# Substitutions in a minibinder against a Tyr recombinase domain-containing protein

The target is a Tyr recombinase domain-containing protein from Cyanophyceae.

Target sequence, possibly a single domain: MRTIGQASVLSESDWKKLESVANQKHRLLWAILRFTAARITETLELRIKDVYKDVSRKIPLDEIVFRQETRKGKDKNHTVPICSELRLRLKDYSPLSNPDDYLFPGIEGRLSYEAALVYLKKSAERVGLDDKKIVTHCGRRSCITELARHGTDLRTIQAVSGHASIANLQRYIEIDPERTKNALETIFA

Starting minibinder sequence: MPKFKDELERLAYLAVIRGDTDAAFRLYAARFRKSNGREPNDDDWDDIREIAAKRVRKAKRAQQ

A model of the two together, with the target as the first chain:
């Protein structure tokens, strides 16, 4: 039975294919989702000052800031460290404008969810990924899944993803007998 | 009839409903300029083109 609302988990090869046909706006959008586990709605609300320390020199902040007012039902900002892979894409992103402007502009001020999804689906079709369930949460799901696969503790994953409770991370966790054995061997070998 | 925030939004909706892709494209470009205070760059034009085409295509299917 299919899990309702789940996005595909895309491989590194899949993401490289998508990036190979993307313009720099959508390449950065996907990078933020993939490297910070951000939700699409919070990402589309980002302003230039939320990611850049010095926009004229394209110097990123140490952490990306997802503002409290864009986080439904939340009363605090959420910050995620900007890793090296994301930093590279932030340095390549151009053109840049006023720090108060939206990072991703569109016809209604910011890029709409519809426009972001259309571009992603068209890109997936171009590179032969249209047989997968491609939705805007693929980046977030990919990030969380890779963190879990690499043995990252759940509190750290929660800190990155912004989940309110660890219980909500349950569907990303797979029990792997080899991981259990390896953990015991590491400690009690 | 939907409620519209301004005249540009109304005209763009009407262009979409009538299947006039060129008008929809031009009106969406005008909306971009008003909302962002600058000309669209190449990446922005890609988005404007795609959303205009998608909405016109959707409107045509709804008339069948």
């Amino acid at each position: 039975m299919r899990t309702i609302g789940q996005a595909s988990v895309l491989s590194e090869s899949d993401w490289k294919k998508l990036e190979s046909v993307a313009n720099q706006k959508h390449r950065l959008l996907w990078a933020i989702l993939r490297f910070t586990a951000a939700r699409i709605t919070e990402t589309l609300e980002l302003r230039i000052k939320d990611v850049y320390k010095d926009v004229s020199r394209k110097i990123p902040l140490d952490e990306i800031v997802f503002r409290q007012e864009t986080r439904k039902g939340k009363d605090k900002n959420h910050t995620v460290p900007i890793c090296s892979e994301l930093r590279l894409r932030l340095k390549d992103y151009s053109p840049l404008s006023n720090p108060d402007d939206y990072l991703f502009p569109g016809i209604e001020g910011r890029l709409s969810y519809e426009a972001a999804l259309v571009y992603l689906k068209k890109s997936a079709e171009r590179v032969g990924l249209d047989d997968k369930k491609i939705v805007t949460h693929c980046g977030r799901r990919s990030c969380i899944t890779e963190l879990a696969r690499h043995g990252t503790d759940l509190r750290t994953i929660q800190a990155v993803s912004g989940h309110a409770s660890i219980a909500n991370l349950q569907r990303y966790i797979e029990i792997d007998p080899e991981r259990t054995k390896n953990a015991l061997e590491t400690i009690f070998a | 009839m939907p409620k519209f925030k301004d005249e540009l939004e109304r005209l763009a909706y009407l262009a979409v409903i009538r299947g006039d892709t060129d008008a929809a494209f031009r009106l969406y470009a005008a909306r971009f300029r008003k909302s962002n205070g600058r000309e669209p760059n190449d990446d922005d034009w890609d988005d404007i083109r795609e959303i205009a085409a998608k909405r016109v295509r959707k409107a045509k299917r709804a008339q069948q």

All structures, and all gains, losses and neutral effects, are computed estimates rather than measurements.

## 1. N41Y

In the starting binder, the first parent, loop residue Asn41 makes no stable contact with the target. One would expect the N41Y variant to bind more tightly than this parent. Tyr41 rests against target Pro95, and because aromatic rings pack well on proline, the gain plausibly comes from this added nonpolar contact. The variant becomes the parent.

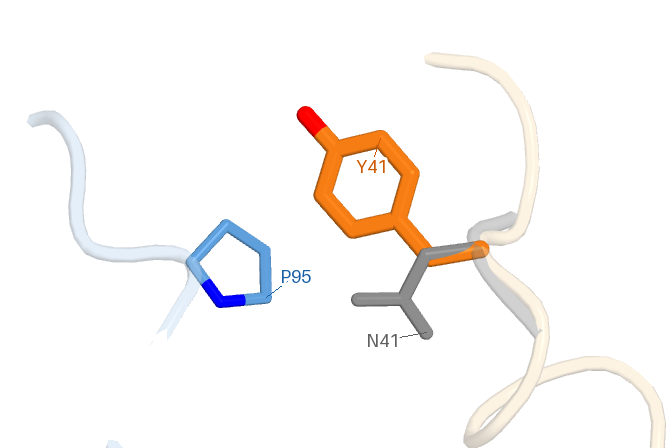
N41Y beside target Pro95, with the old side chain gray, the new one orange and the target residue blue. Dashes in these pictures mark polar contacts in a single prediction; the text follows the consensus of the predictions, so the two can differ.

## 2. S35A

Binder Ser35, in helix 2, hydrogen-bonds to the backbone of target Ile107. Carrying S35A, the binder is predicted to bind much like the parent. Ala35 only grazes the target loop from Gly106 to Gly109. The hydrogen bond may be worth little, or alanine's preference for helices may offset its loss. The parent is retained.

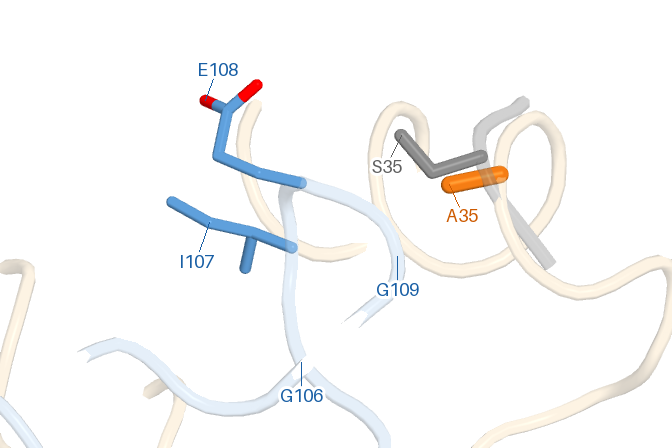
S35A with target Gly106, Ile107, Glu108 and Gly109.

## 3. S35A/I51L

This design pairs S35A with a substitution in binder helix 3, where Ile51 lies against target Glu114 and Ala115. Grafting S35A/I51L onto the parent improves its predicted grip on the target. Ala35 again gives up the hydrogen bond, while Leu51 keeps contact with target Glu114 and exchanges Ala115 for Ile107. Since S35A alone is neutral, the gain probably comes from leucine, whose shape may better reach the hydrophobic Ile107. Both substitutions are carried forward.

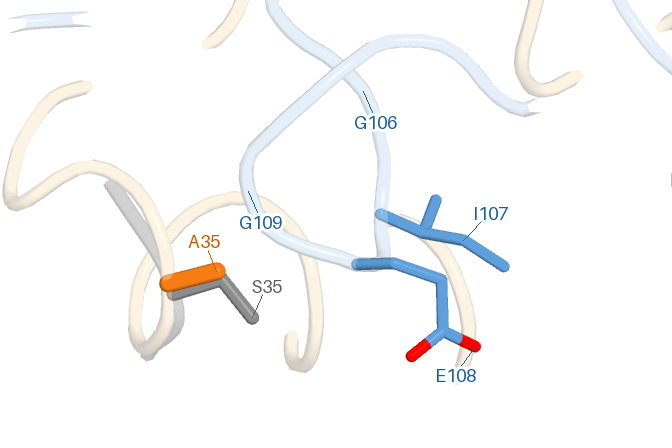
The S35A substitution of S35A/I51L, with target Gly106 to Gly109.

## 4. E50D

Glu50, in binder helix 3, leans on target Lys122. The E50D variant would be expected to bind about as tightly as the parent. Asp50 forms a salt bridge with the same lysine, which suggests that this flexible, positively charged partner accommodates either length of acidic side chain. Glu50 is kept.

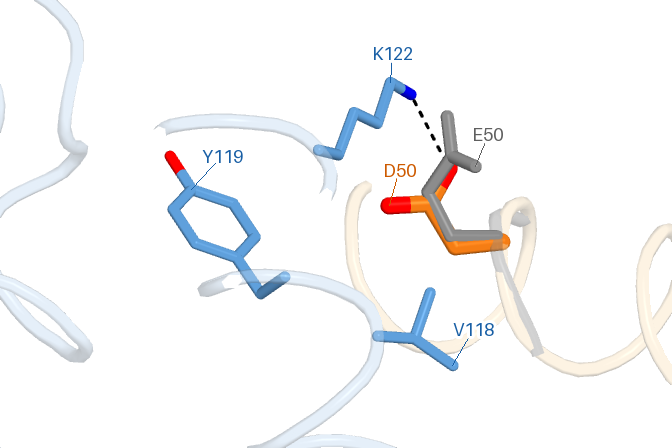
E50D with target Val118, Tyr119 and Lys122.

## 5. Y28W

Tyr28, in binder helix 2, packs against target Ile107. With Y28W, the binder is predicted to bind far worse than the parent. Trp28 still contacts Ile107, but binder Leu51 loses that residue, and binder Arg55 no longer rests on target Glu114. The larger ring may crowd the space around Ile107 and displace helix 3. Tyr28 stays.

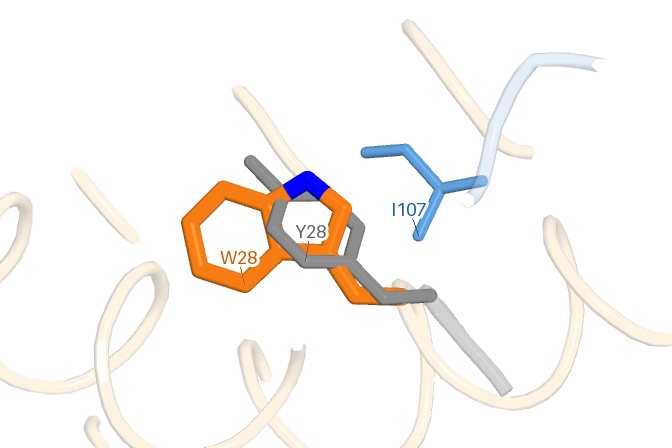
Y28W with target Ile107.

## 6. I48V

Ile48, in binder helix 3, makes only glancing contact with target Ile107. Introducing I48V into the parent loosens its modelled grip. Val48 is similarly peripheral, but binder Arg55 loses its packing against target Glu114, and binder Glu50 gains contact with target Val118. Removing a methyl group may alter how helix 3 sits within the binder, affecting the interface indirectly. The substitution is dropped.

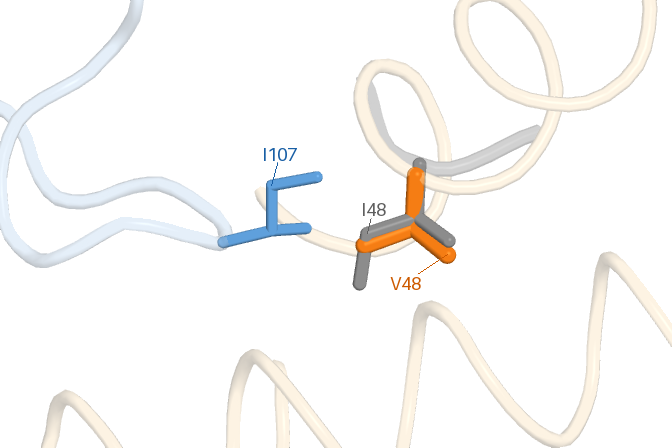
I48V with target Ile107.

## 7. A35T

Binder Ala35 sits in helix 2, skimming target Gly106 to Gly109. One would expect the A35T variant to bind more weakly than the parent. Thr35 hydrogen-bonds to the backbone of target Ile107 and packs against Glu108, so the contacts do not explain the loss. One possibility is that β-branched threonine suits the helix poorly. The parent is unchanged.

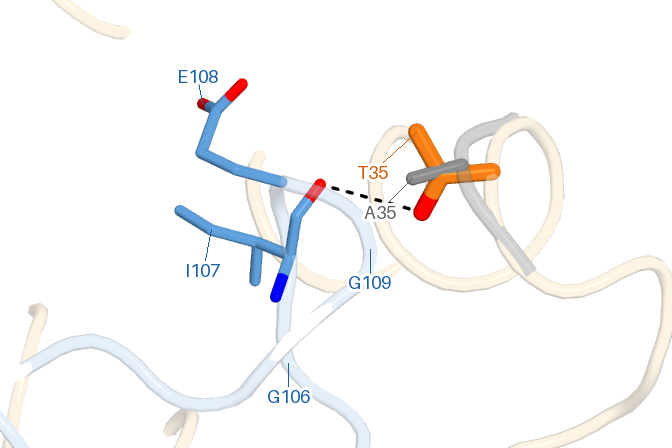
A35T with target Gly106, Ile107, Glu108 and Gly109.

## 8. R38L/E50D

Binder loop residue Arg38 lightly brushes target Pro105, while Glu50 in helix 3 contacts target Lys122. Carrying R38L/E50D, the binder is predicted to bind far worse than the parent. It cannot be placed reliably on the target, so no new contacts can be assigned. E50D alone is neutral, which points to R38L or to an effect of the pair. Neither is adopted.

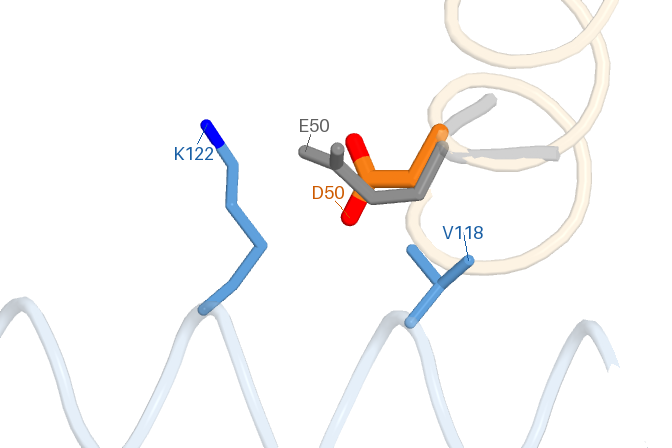
The E50D substitution of R38L/E50D, laid onto the parent's pose, with target Val118 and Lys122.

## 9. L51K

Leu51, in binder helix 3, contacts target Ile107 and Glu114. Grafting L51K onto the parent greatly loosens its predicted grip, and the bound arrangement becomes uncertain. Although lysine could in principle pair with Glu114, the cost of placing a charge beside the hydrophobic Ile107 probably outweighs any attraction. Leu51 is retained.

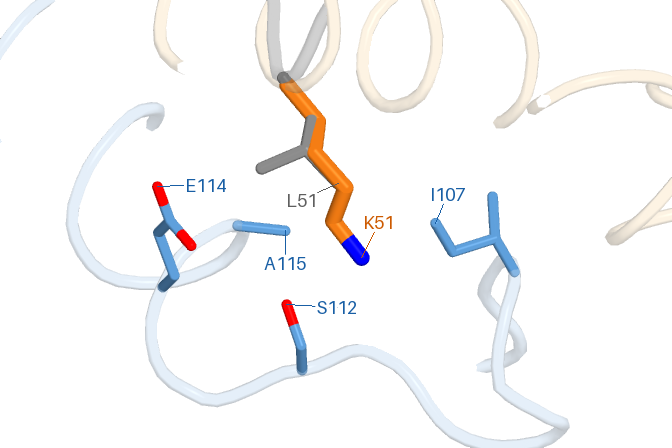
L51K laid onto the parent's pose, with target Ile107, Ser112, Glu114 and Ala115.

## 10. K5N/L51N

Binder Lys5, in a loop, forms a salt bridge with target Glu108, and binder Leu51 lies against target Ile107 and Glu114. The K5N/L51N variant would be expected to bind far more weakly than the parent. No dependable model of the complex emerges. The design removes both a positive charge and a hydrophobic side chain, and either loss could matter, since neither substitution is examined alone. Both are discarded.

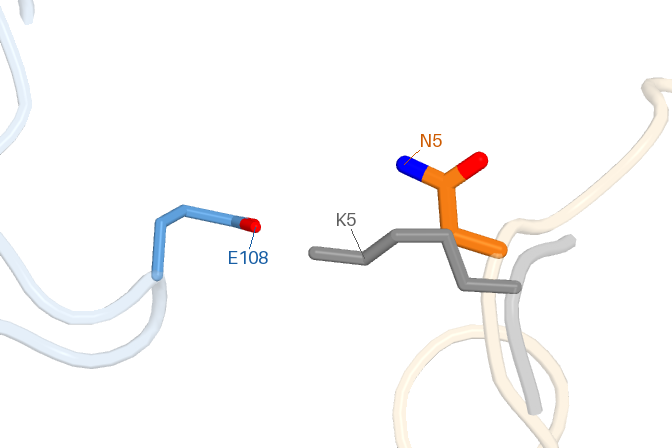
The K5N substitution of K5N/L51N, laid onto the parent's pose, with target Glu108.

## 11. R38L

Here binder Arg38, the loop residue that just reaches target Pro105, is replaced on its own. With R38L, the binder is predicted to bind far worse than the parent, and its position on the target is unresolved. This substitution is therefore enough to account for design 8. So marginal a contact does not explain the loss; arginine may instead support the loop between binder helices 2 and 3. Arg38 stays.

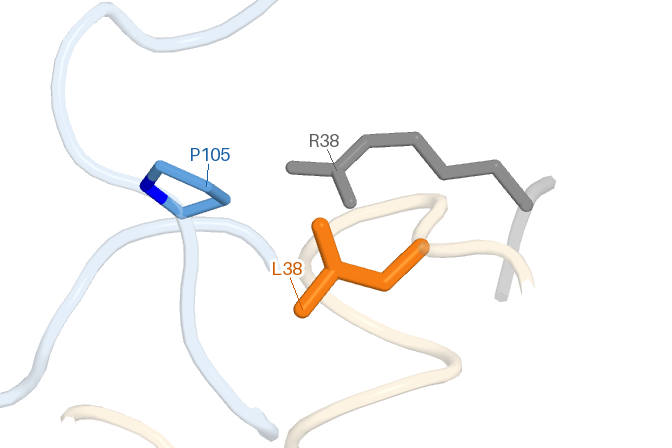
R38L laid onto the parent's pose, with target Pro105.

## 12. F32Y

Phe32, in binder helix 2, lies across target Pro105, Gly106 and Ile107. Adding F32Y to the parent leaves its computed grip essentially unchanged. Tyr32 covers the same residues, suggesting that the ring supplies the packing and the hydroxyl is simply tolerated. The parent keeps Phe32.

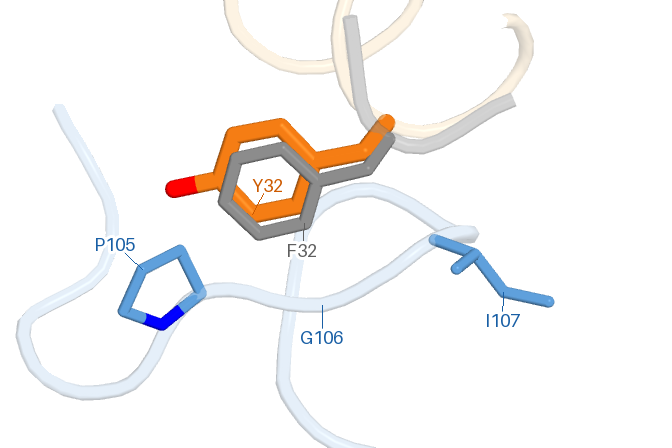
F32Y with target Pro105, Gly106 and Ile107.

## 13. Y41N

Binder loop residue Tyr41, which rests on target Pro95, reverts to asparagine. One would expect the Y41N variant to bind far more weakly than the parent. Asn41 makes only faint contact with target Leu96, and new packing between binder Ala35 and target Glu108 evidently fails to compensate. Together with design 1, this supports the value of a ring against Pro95. Tyr41 is retained.

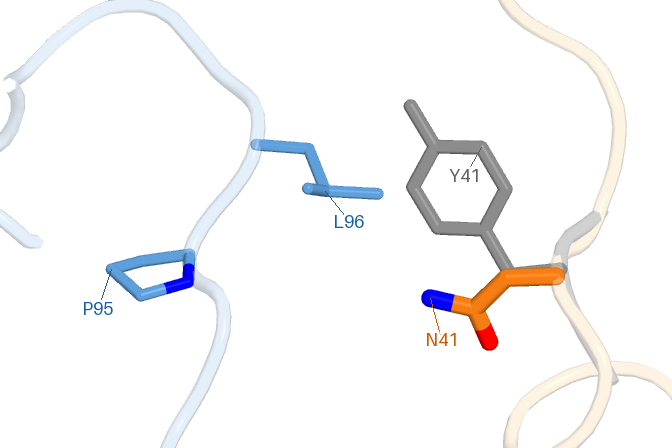
Y41N with target Pro95 and Leu96.

## 14. F32E

This design replaces binder Phe32, the helix 2 ring covering target Pro105 to Ile107, with glutamate. Carrying F32E, the binder is predicted to bind far worse than the parent. No reliable binding geometry is obtained. Glutamate lacks the flat surface shared by phenylalanine and tyrosine, and its charge is probably costly to bury against this largely nonpolar stretch. The substitution is dropped.

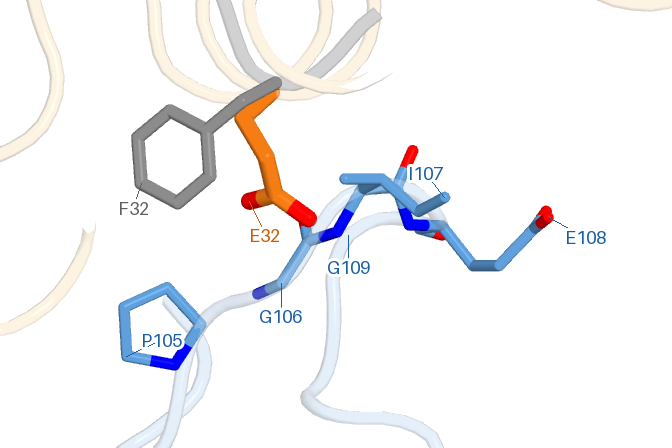
F32E laid onto the parent's pose, with target Pro105 to Gly109.

## 15. A35M

Ala35, in binder helix 2, has only slight contact with target Gly106 to Gly109. Grafting A35M onto the parent improves its predicted grip. Met35 packs against target Glu108, and binder Asn36 gains contact with target Gly109. Binder Arg31 trades its packing on target Ile107 and its salt bridge with Glu108 for a hydrogen bond to the Ile107 backbone, while binder Lys54 stops packing against target Glu114.

Threonine also reaches Glu108, so that contact alone is an unlikely explanation. Methionine, being unbranched and comfortable in helices, may make it with less strain. The substitution is kept.

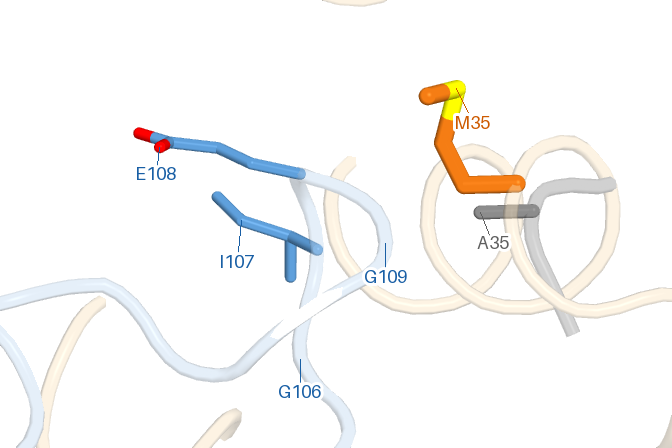
A35M with target Gly106, Ile107, Glu108 and Gly109.

## Final design and target preferences

Design 15 is the best overall. It differs from the start by S35M/N41Y/I51L and is predicted to bind far more tightly, with a confidently modelled interface.

Final sequence: MPKFKDELERLAYLAVIRGDTDAAFRLYAARFRKMNGREPYDDDWDDIRELAAKRVRKAKRAQQ

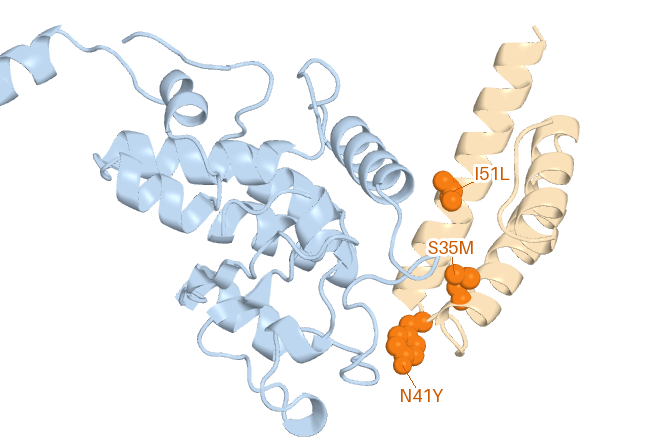
The final complex, with the target pale blue, the binder pale orange and the side chains that differ from the start as orange spheres.

The predictions favor a binder that surrounds the target loop from Pro105 to Gly109 with well-fitted, largely nonpolar side chains. Binder Tyr28, Phe32 and Leu51 converge on target Ile107. Position 28 prefers tyrosine to tryptophan, position 32 accepts phenylalanine or tyrosine, and position 51 appears best served by leucine. Methionine is the best residue tried at position 35, while binder Arg31 and Asn36 hydrogen-bond to the loop's backbone. Tyrosine at position 41 extends the interface to target Pro95.

Binder helix 3 also supplies an acidic patch, whose importance these designs do not test. Its Asp43, Asp44, Asp46 and Asp47 engage target Asn23 to His26, including salt bridges to Lys25. Farther along, binder Lys54 rests on target Val118, and position 50 accepts either acidic residue opposite target Lys122.

The predictions disfavor charge in the nonpolar cluster (glutamate at binder position 32, lysine at 51), extra bulk at 28, threonine at 35 and loss of the ring at 41. They also favor keeping binder Arg38 and Ile48, which appear to matter despite having little direct contact with the target.